# Mutating an antibody Fv against a MoaD/ThiS family protein

The target is a MoaD/ThiS family protein from Chloroflexota, possibly a single domain of it. The site covers a face of its β-strands, the neighbouring loops and helical turns, and the C-terminal tail.

Target sequence: MRVTLFANFREHAGVKSFDLDLPACTTVQQAVEAIIQRYPALRRHWLNEAGEIHAHVHIFVNGEEYLTLPEAERTLLQPQDSLDFFPPVAGGQL

Starting Fv: VH: EVKLEESGGGLVQPGGSMKLSCVASRFSEILIIINWVRQSPEKGLEWVAQIKSKAQNFATHYAESVKGRFTISRDDSKSSVYLQMNNLRAEDTGIYYCTGILYDNWGQGTLVTVSA VL: DIVMTQAAPSVPVTPGESVSISCRSSKSLSKSKSYDLIYWFLQRPGQSPQLLIYRASILASGVPDRFSGSGSGTAFTLRISRVEAEDVGVYYCMQLLRRPFTFGAGTKLELK

Co-folded model of the target and the binder:
Amino acid sequence: MRVTLFANFREHAGVKSFDLDLPACTTVQQAVEAIIQRYPALRRHWLNEAGEIHAHVHIFVNGEEYLTLPEAERTLLQPQDSLDFFPPVAGGQL
Amino acid sequence: EVKLEESGGGLVQPGGSMKLSCVASRFSEILIIINWVRQSPEKGLEWVAQIKSKAQNFATHYAESVKGRFTISRDDSKSSVYLQMNNLRAEDTGIYYCTGILYDNWGQGTLVTVSA
Amino acid sequence: DIVMTQAAPSVPVTPGESVSISCRSSKSLSKSKSYDLIYWFLQRPGQSPQLLIYRASILASGVPDRFSGSGSGTAFTLRISRVEAEDVGVYYCMQLLRRPFTFGAGTKLELK
Repeated sequence: MRVTLFANFREHAGVKSFDLDLPACTTVQQAVEAIIQRYPALRRHWLNEAGEIHAHVHIFVNGEEYLTLPEAERTLLQPQDSLDFFPPVAGGQL
Repeated sequence: EVKLEESGGGLVQPGGSMKLSCVASRFSEILIIINWVRQSPEKGLEWVAQIKSKAQNFATHYAESVKGRFTISRDDSKSSVYLQMNNLRAEDTGIYYCTGILYDNWGQGTLVTVSA
Repeated sequence: DIVMTQAAPSVPVTPGESVSISCRSSKSLSKSKSYDLIYWFLQRPGQSPQLLIYRASILASGVPDRFSGSGSGTAFTLRISRVEAEDVGVYYCMQLLRRPFTFGAGTKLELK
């Protein structure tokens, strides 16, 4: 599957995008954990102390936000899927 | 920071055609999913269309009100997304914005006026 | 389509007061037990929409903490404490649960 990192996640990992080859029946949560094993600097940005995905991290599966999918973080991934990771959004000036 | 800039708006008669452009600075060549959103006094803000990136095979989605008349496309070598609008109607009048998948970055808008 | 309703077209406010802006959805915006998929925007006169709050209650980076969002399911509120002159504009809610993504009609904040 194709993984793309945006904004400061690129700097933390040192890479913009890469292919991730995971077993059949890998979930979004498991893909997150596997990426962190490869790029450990992402852990404190992506997971809380309980190992849950941070509320301000946006993950898109084939361009669809994972929270809109029926299984959310348990969504099963396919080899041809894309995963896009966005950090907390910046607002405009007030 | 990515900046988005729309262009190509103007005055057009009903039934006419127009092509809008959205140019992104610092656009990663394959990575940004782009939406068009329009704004009119009578209908307010309306989502119009989306084009996904190469990683999603450039998949597209349209609002029902524009389906069959509007075509979203992109040229990543020019950091550009386009909205081809055909068979324009008065209700298509408005300011057209491009914005990213998170809706946290908007261009300045380009005005489209469909008037006899 | 999910209809987003902002019942108040405008809200007058004196600088320094607090104000609440309401938004209702025709369907529940709760999906994965954690977050409601609703965004809040400010559009100042002559400007593009500016994201303030996402997922009902999370402030976008750089937005002052006098702004807050609350609510769940079908009823949502944007609160502004100690309103300032720069807060003038139209506030929109938007659902991102499913296409077509839809906006409320807007609530104009006016200083009195």

All structures and outcomes here are model predictions that no experiment has checked. Numbering runs sequentially along each chain, without an antibody numbering scheme. Each trial was built on the best design so far, called the template.

## Trial 1: light-chain R to G at position 55 and L to H at position 96

A note on this pair: it greatly weakened predicted affinity, and the template stayed. In CDR-L2, R55 had formed a salt bridge with target E65, hydrogen-bonded to the target's A55 backbone and lain against its L67. Light-chain L96 had only grazed target T68. The variant could not be placed reliably. Losing arginine's charge and reach is the likelier cause, although neither mutation was tested alone.

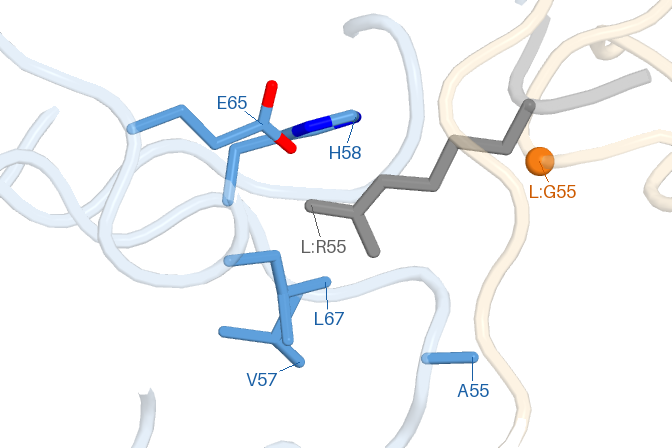
Light-chain R to G at position 55 near target A55, V57, H58, E65 and L67, with the old side chain gray, the new orange and target residues blue. Here and below, any dashes link polar atoms that lie close in one sampled model; some don't hold up in repeat predictions, and the text doesn't count them.

## Trial 2: heavy-chain E to D at position 29 and A to E at position 55

So, this variant versus the template: it was predicted to bind tighter, and both mutations were kept. In CDR-H1, E29 had no stable contact, whereas D29 brushed target R10. In CDR-H2, A55 had skimmed target S82, while E55 rested against target R2. Both carboxylates lay near arginines, so charge complementarity plausibly helped.

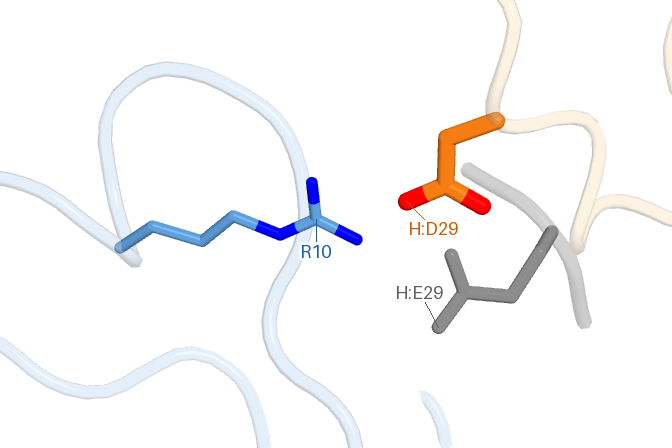
Heavy-chain E to D at position 29 near target R10, with the old binder laid onto the new pose.

## Trial 3: heavy-chain D to L at position 104, light-chain Y to D at position 39

With these mutations, modelled affinity decreased, so the template was retained. In CDR-H3, L104 leaned on target V89 as the aspartate had. In CDR-L1, D39 lost the tyrosine's faint contact with target H58, and light-chain K33 lost its salt bridge to target E73. Replacing an aromatic ring with a charge may have unsettled that loop.

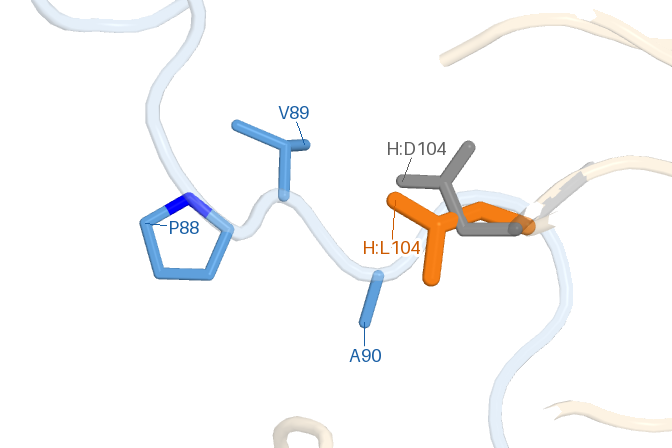
Heavy-chain D to L at position 104 near target P88, V89 and A90.

## Trial 4: heavy-chain Q to R at position 56, light-chain Y to L at position 54

In the model, this pair appeared to leave the Fv far worse at binding, and it was dropped. Heavy-chain R56 traded glutamine's hydrogen bonds to target S82 and D84 for a salt bridge with D84. In the light-chain framework, Y54 had lain against target H56 and H58, but L54 scarcely reached H58 and P88. The light-chain K33 salt bridge disappeared here too. New contacts, including light-chain K31 bonding to the target's L69 backbone, apparently could not compensate.

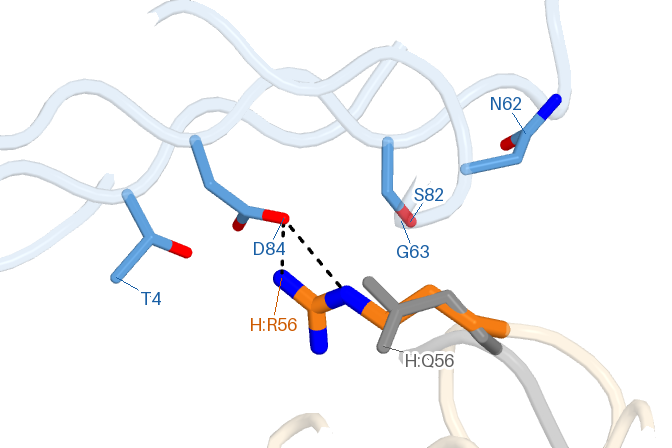
Heavy-chain Q to R at position 56 near target T4, N62, G63, S82 and D84.

## Trial 5: light-chain K to N at position 31 and I to L at position 58

Versus the template, this variant was probably the stronger binder, and it took over. In CDR-L1, K31 had rested on target L67 and T68; the shorter N31 stayed on L67 and hydrogen-bonded to its backbone. In CDR-L2, L58 kept isoleucine's contact with target A55 and also reached H56, perhaps because leucine branches farther out. Either could explain the gain.

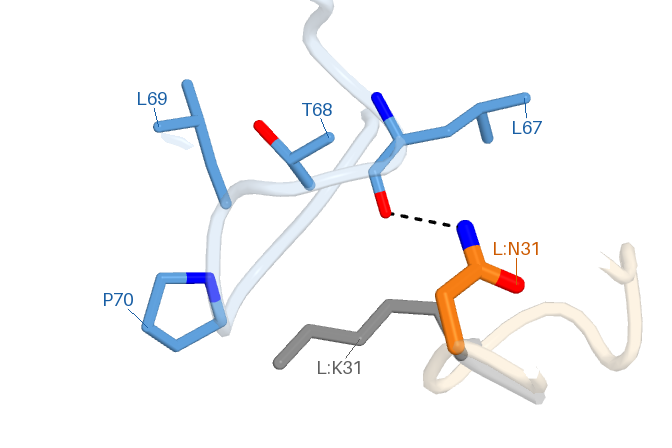
Light-chain K to N at position 31 near target L67, T68, L69 and P70.

## Trial 6: heavy-chain D to G at position 104, light-chain N to H at position 31

This pair sharply lowered predicted affinity and was discarded. Heavy-chain D104 had touched target V89, and light-chain N31 had bonded to the target's L67 backbone. The variant had no trustworthy pose, leaving its contacts unknown. Glycine might have loosened CDR-H3, but that is conjecture.

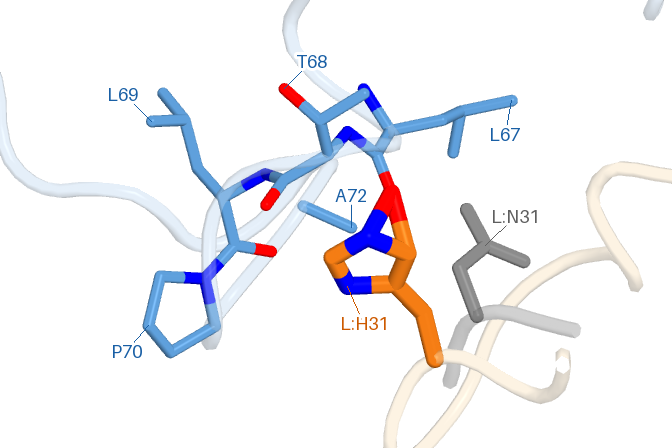
Light-chain N to H at position 31 near target L67, T68, L69, P70 and A72.

## Trial 7: heavy-chain E to S at position 55, light-chain L to I at position 58

Set against the template, this variant was expected to bind more weakly, so nothing carried over. Heavy-chain S55 gave up target R2 and only brushed S82. Light-chain I58 kept target A55 but lost H56. This supported the value of the glutamate, the leucine or both.

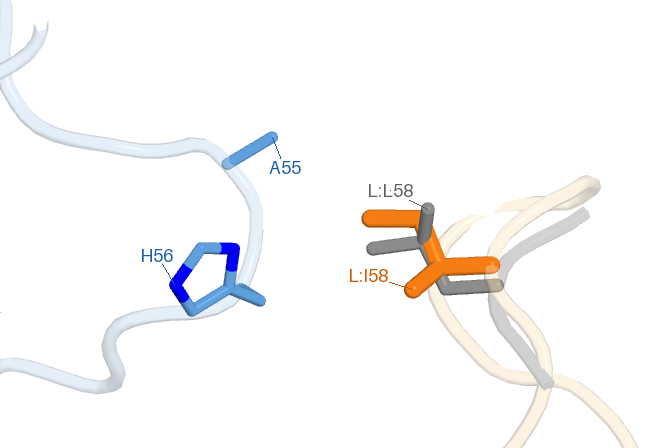
Light-chain L to I at position 58 near target A55 and H56.

## Trial 8: heavy-chain D to R at position 29, light-chain S to R at position 32

With both arginines in place, computed affinity roughly matched the template, which stayed. Heavy-chain R29 lost the salt bridge that D29 by then made with target R10. Light-chain S32 had grazed target P70 and A72; R32 lay along E71, A72 and R74 and paired with E73, though close to R74's like charge. Gains and losses may have cancelled.

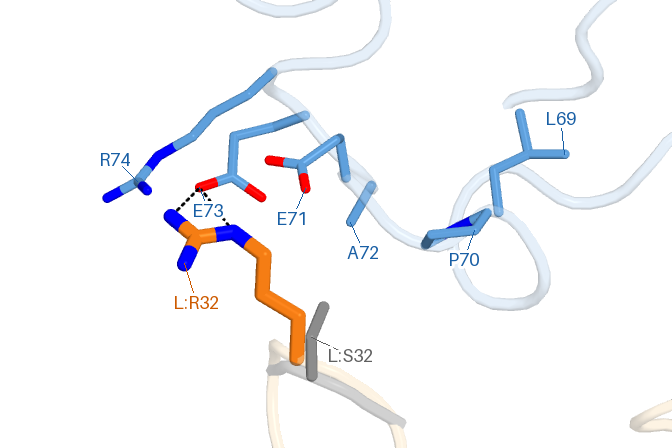
Light-chain S to R at position 32 near target L69, P70, E71, A72, E73 and R74.

## Trial 9: heavy-chain I to F at position 32, light-chain A to V at position 60

In the model, these mutations appeared to improve binding, and the variant became the template. In CDR-H1, I32 had contacted target F6, while F32 spread across F6, F60, D84 and F86. Light-chain V60 sat on target V89, as alanine had. Heavy-chain I101 lost target F86 and light-chain L51 lost target V89. Covering an aromatic patch with a broad ring is an appealing explanation, but the valine may have contributed.

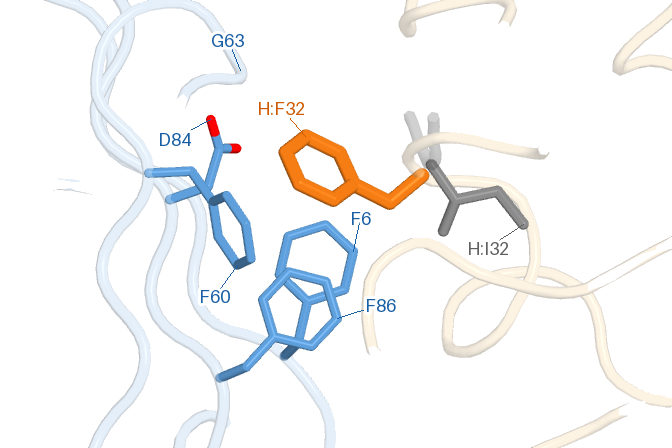
Heavy-chain I to F at position 32 near target F6, F60, G63, D84 and F86.

## Trial 10: heavy-chain I to P at position 33 and L to I at position 102

Versus the template, this variant was probably a much weaker binder, and it was set aside. P33 kept little of isoleucine's contact with target G63. In CDR-H3, I102 held target H58 and F60 but lost F86. Heavy-chain F32 also slipped off target F60 and D84, and light-chain Y54 off V89. Proline's constrained backbone or isoleucine's early branch may have disrupted the central packing.

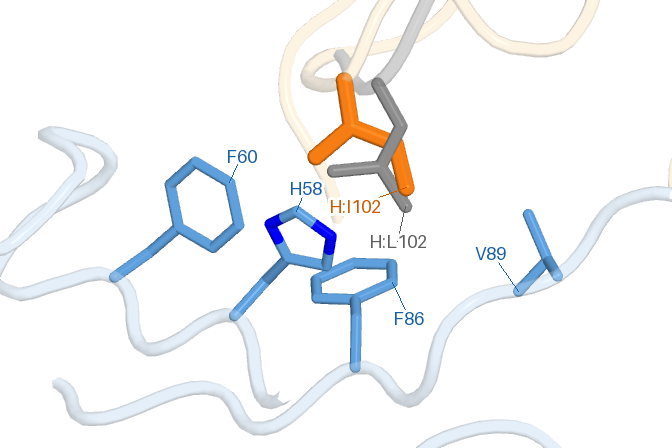
Heavy-chain L to I at position 102 near target H58, F60, F86 and V89.

## Trial 11: heavy-chain Q to N at position 56, light-chain Y to I at position 35

This pair left predicted affinity about as it was, and the template stood. Heavy-chain N56 kept the hydrogen bond to target S82 and swapped the one to D84 for the G63 backbone. Light-chain I35 retained target L67 but lost A55. The shorter amide seemed an adequate stand-in.

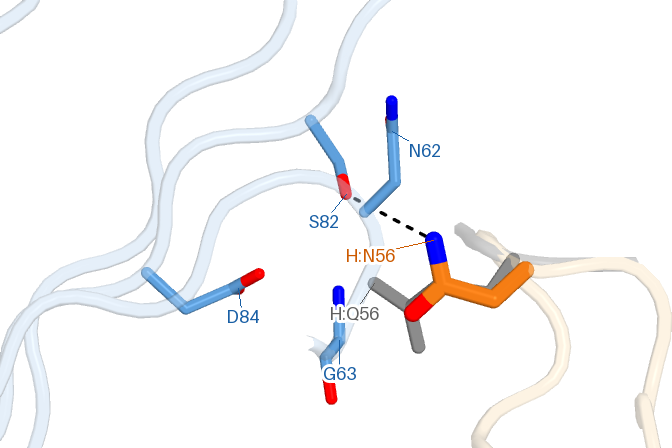
Heavy-chain Q to N at position 56 near target N62, G63, S82 and D84.

## Trial 12: heavy-chain K to E at position 54 and F to Y at position 58

So, this variant versus the template: predicted binding was about equal, and neither mutation was kept. Neither CDR-H2 position engaged the target steadily, before or after. Nearby, heavy-chain E55 gained a hydrogen bond to target T4 but approached the negative D84, possibly an even trade.

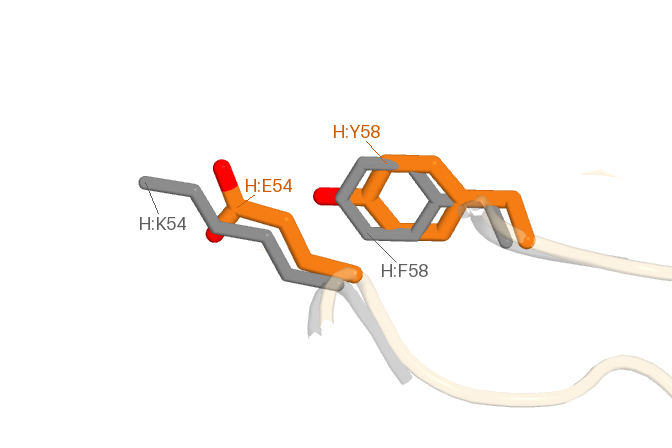
Heavy-chain K to E at position 54 and F to Y at position 58, with no target residue close enough to draw.

## Trial 13: heavy-chain D to S at position 104, light-chain S to K at position 61

Modelled affinity for this variant stayed about level, so the template remained. Heavy-chain S104 loosened aspartate's contact with target V89, merely skimming the tail. Light-chain S61 had grazed that tail, whereas K61 rested on target A90 and made backbone-to-backbone hydrogen bonds with V89 and G91. Those bonds need no lysine, and the starting design had made them with serine.

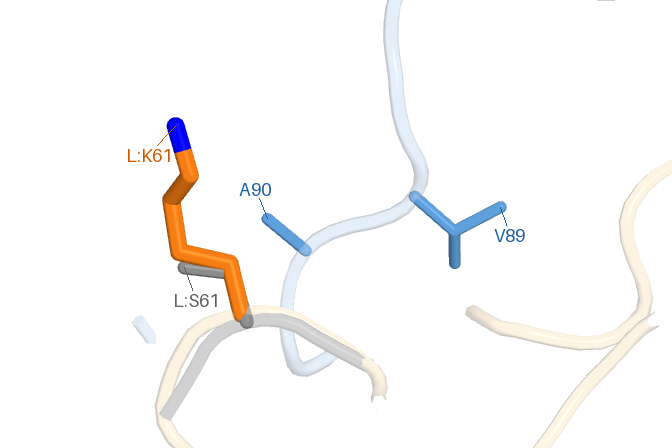
Light-chain S to K at position 61 near target V89 and A90.

## Trial 14: light-chain N to L at position 31 and S to F at position 61

In the model, these mutations left binding essentially no better or worse, and they were not adopted. N31 only brushed target L67 in this template, while L31 lay against T68, L69 and P70. F61 settled on target A90 in place of serine's faint contacts. Extra hydrophobic contact at these edges seemed to add little.

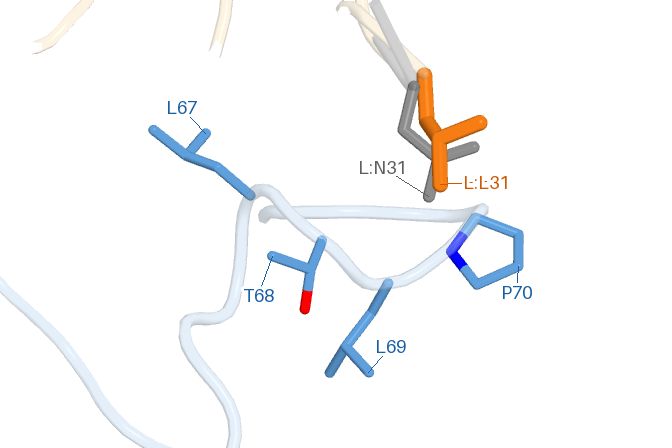
Light-chain N to L at position 31 near target L67, T68, L69 and P70.

## Trial 15: light-chain N to H at position 31 and R to K at position 99

Versus the template, this variant was probably about as good a binder, and the template stayed. H31 exchanged a glancing contact with target L67 for packing on T68 and L69 and a hydrogen bond to the T68 backbone. In CDR-L3, K99 preserved arginine's salt bridge with target E64. Histidine's acceptance here pointed toward the glycine in trial 6, although the surrounding sequences differed.

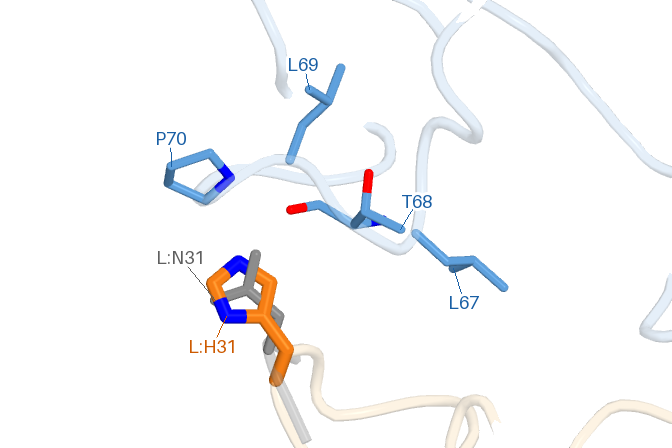
Light-chain N to H at position 31 near target L67, T68, L69 and P70.

## Trial 16: heavy-chain K to N at position 52, light-chain R to S at position 55

This pair cut predicted affinity severely and was dropped. Heavy-chain K52 had paired with target E64, bonded to the N62 backbone and lain on G63; N52 just grazed G63. Light-chain R55 had paired with target E65, rested on L67 and hydrogen-bonded to H58 and the A55 and V57 backbones; S55 held none of these. Short, neutral side chains presumably could not serve this acidic loop.

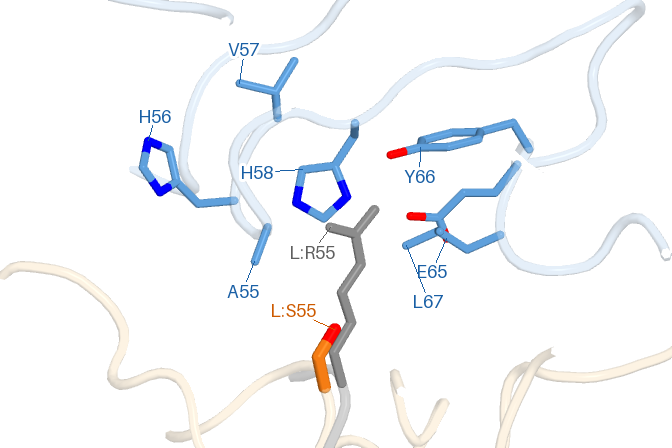
Light-chain R to S at position 55 near target A55, H56, V57, H58, E65, Y66 and L67.

## Trial 17: heavy-chain D to I at position 29, light-chain S to Y at position 61

Compared with the template, this variant was expected to bind far more weakly, and it was discarded. No dependable pose emerged. Isoleucine could not reproduce the heavy-chain D29 salt bridge to target R10, and tyrosine added bulk beside the tail. Yet earlier variants had tolerated losing that bridge or putting phenylalanine at light-chain position 61, so the contacts did not explain the drop.

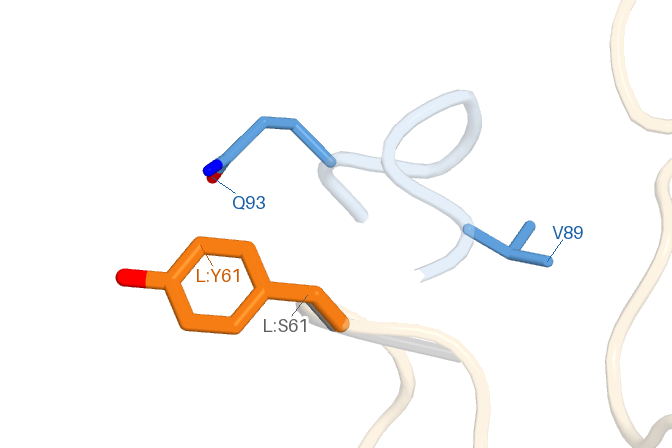
Light-chain S to Y at position 61 near target V89 and Q93, with the variant laid onto the earlier design's pose.

## Trial 18: heavy-chain K to A at position 52, light-chain R to L at position 55

With these mutations, computed affinity fell steeply, and the template was retained. Heavy-chain A52 lost lysine's hold on the target's acidic loop. Light-chain L55 only skimmed target A55 and L67, with no salt bridge or hydrogen bonds, and light-chain L37 also lost L67. Hydrophobic side chains apparently could not replace the charged ones, though the individual costs remained unresolved.

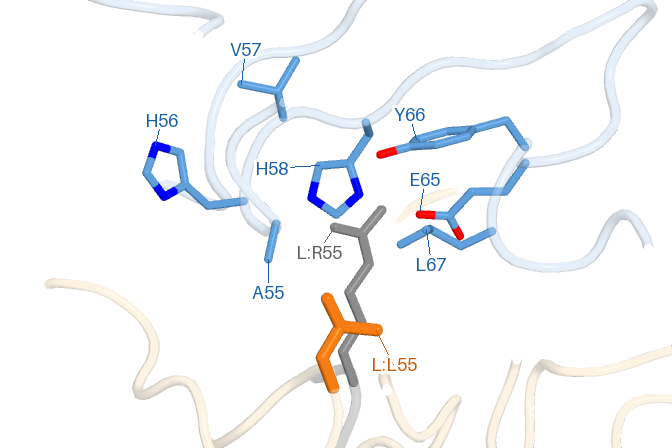
Light-chain R to L at position 55 near target A55, H56, V57, H58, E65, Y66 and L67.

## The final design

The best design came from trial 9. It carried heavy-chain D29, F32 and E55 and light-chain N31, L58 and V60, had a confidently modelled interface, and was predicted to bind far better than the start.

Final Fv: VH: EVKLEESGGGLVQPGGSMKLSCVASRFSDILFIINWVRQSPEKGLEWVAQIKSKEQNFATHYAESVKGRFTISRDDSKSSVYLQMNNLRAEDTGIYYCTGILYDNWGQGTLVTVSA VL: DIVMTQAAPSVPVTPGESVSISCRSSKSLSNSKSYDLIYWFLQRPGQSPQLLIYRASLLVSGVPDRFSGSGSGTAFTLRISRVEAEDVGVYYCMQLLRRPFTFGAGTKLELK

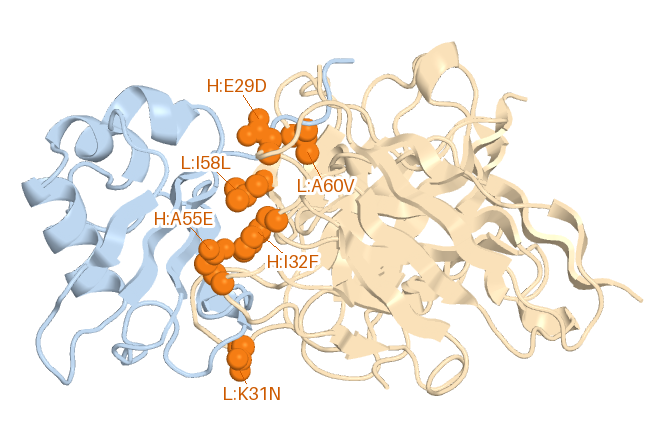
The final complex, with the target pale blue, the binder pale orange and side chains that differ from the start as orange spheres.

## What this target wants from a binder

Since mutations came in pairs, each preference is an inference. The predictions favored long, positive side chains facing target E64 and E65: heavy-chain K52, light-chain R55, and arginine or lysine at light-chain position 99. Every variant lacking light-chain R55 fared far worse.

They also favored hydrophobic cover for target F6, H58, F60 and F86, supplied by heavy-chain F32, I101 and L102 and light-chain Y54. Around this core, they preferred an amide at heavy-chain position 56, light-chain L58 against target A55 and H56, and acidic heavy-chain residues at positions 29 and 55, near the target's arginines. Light-chain positions 31 and 61 accepted varied side chains, though not in every pairing.

The predictions argued against neutralizing heavy-chain K52 and light-chain R55 or shrinking the light-chain tyrosines at positions 39 and 54. They also advised caution with proline at heavy-chain position 33, isoleucine at 102 and glycine at 104.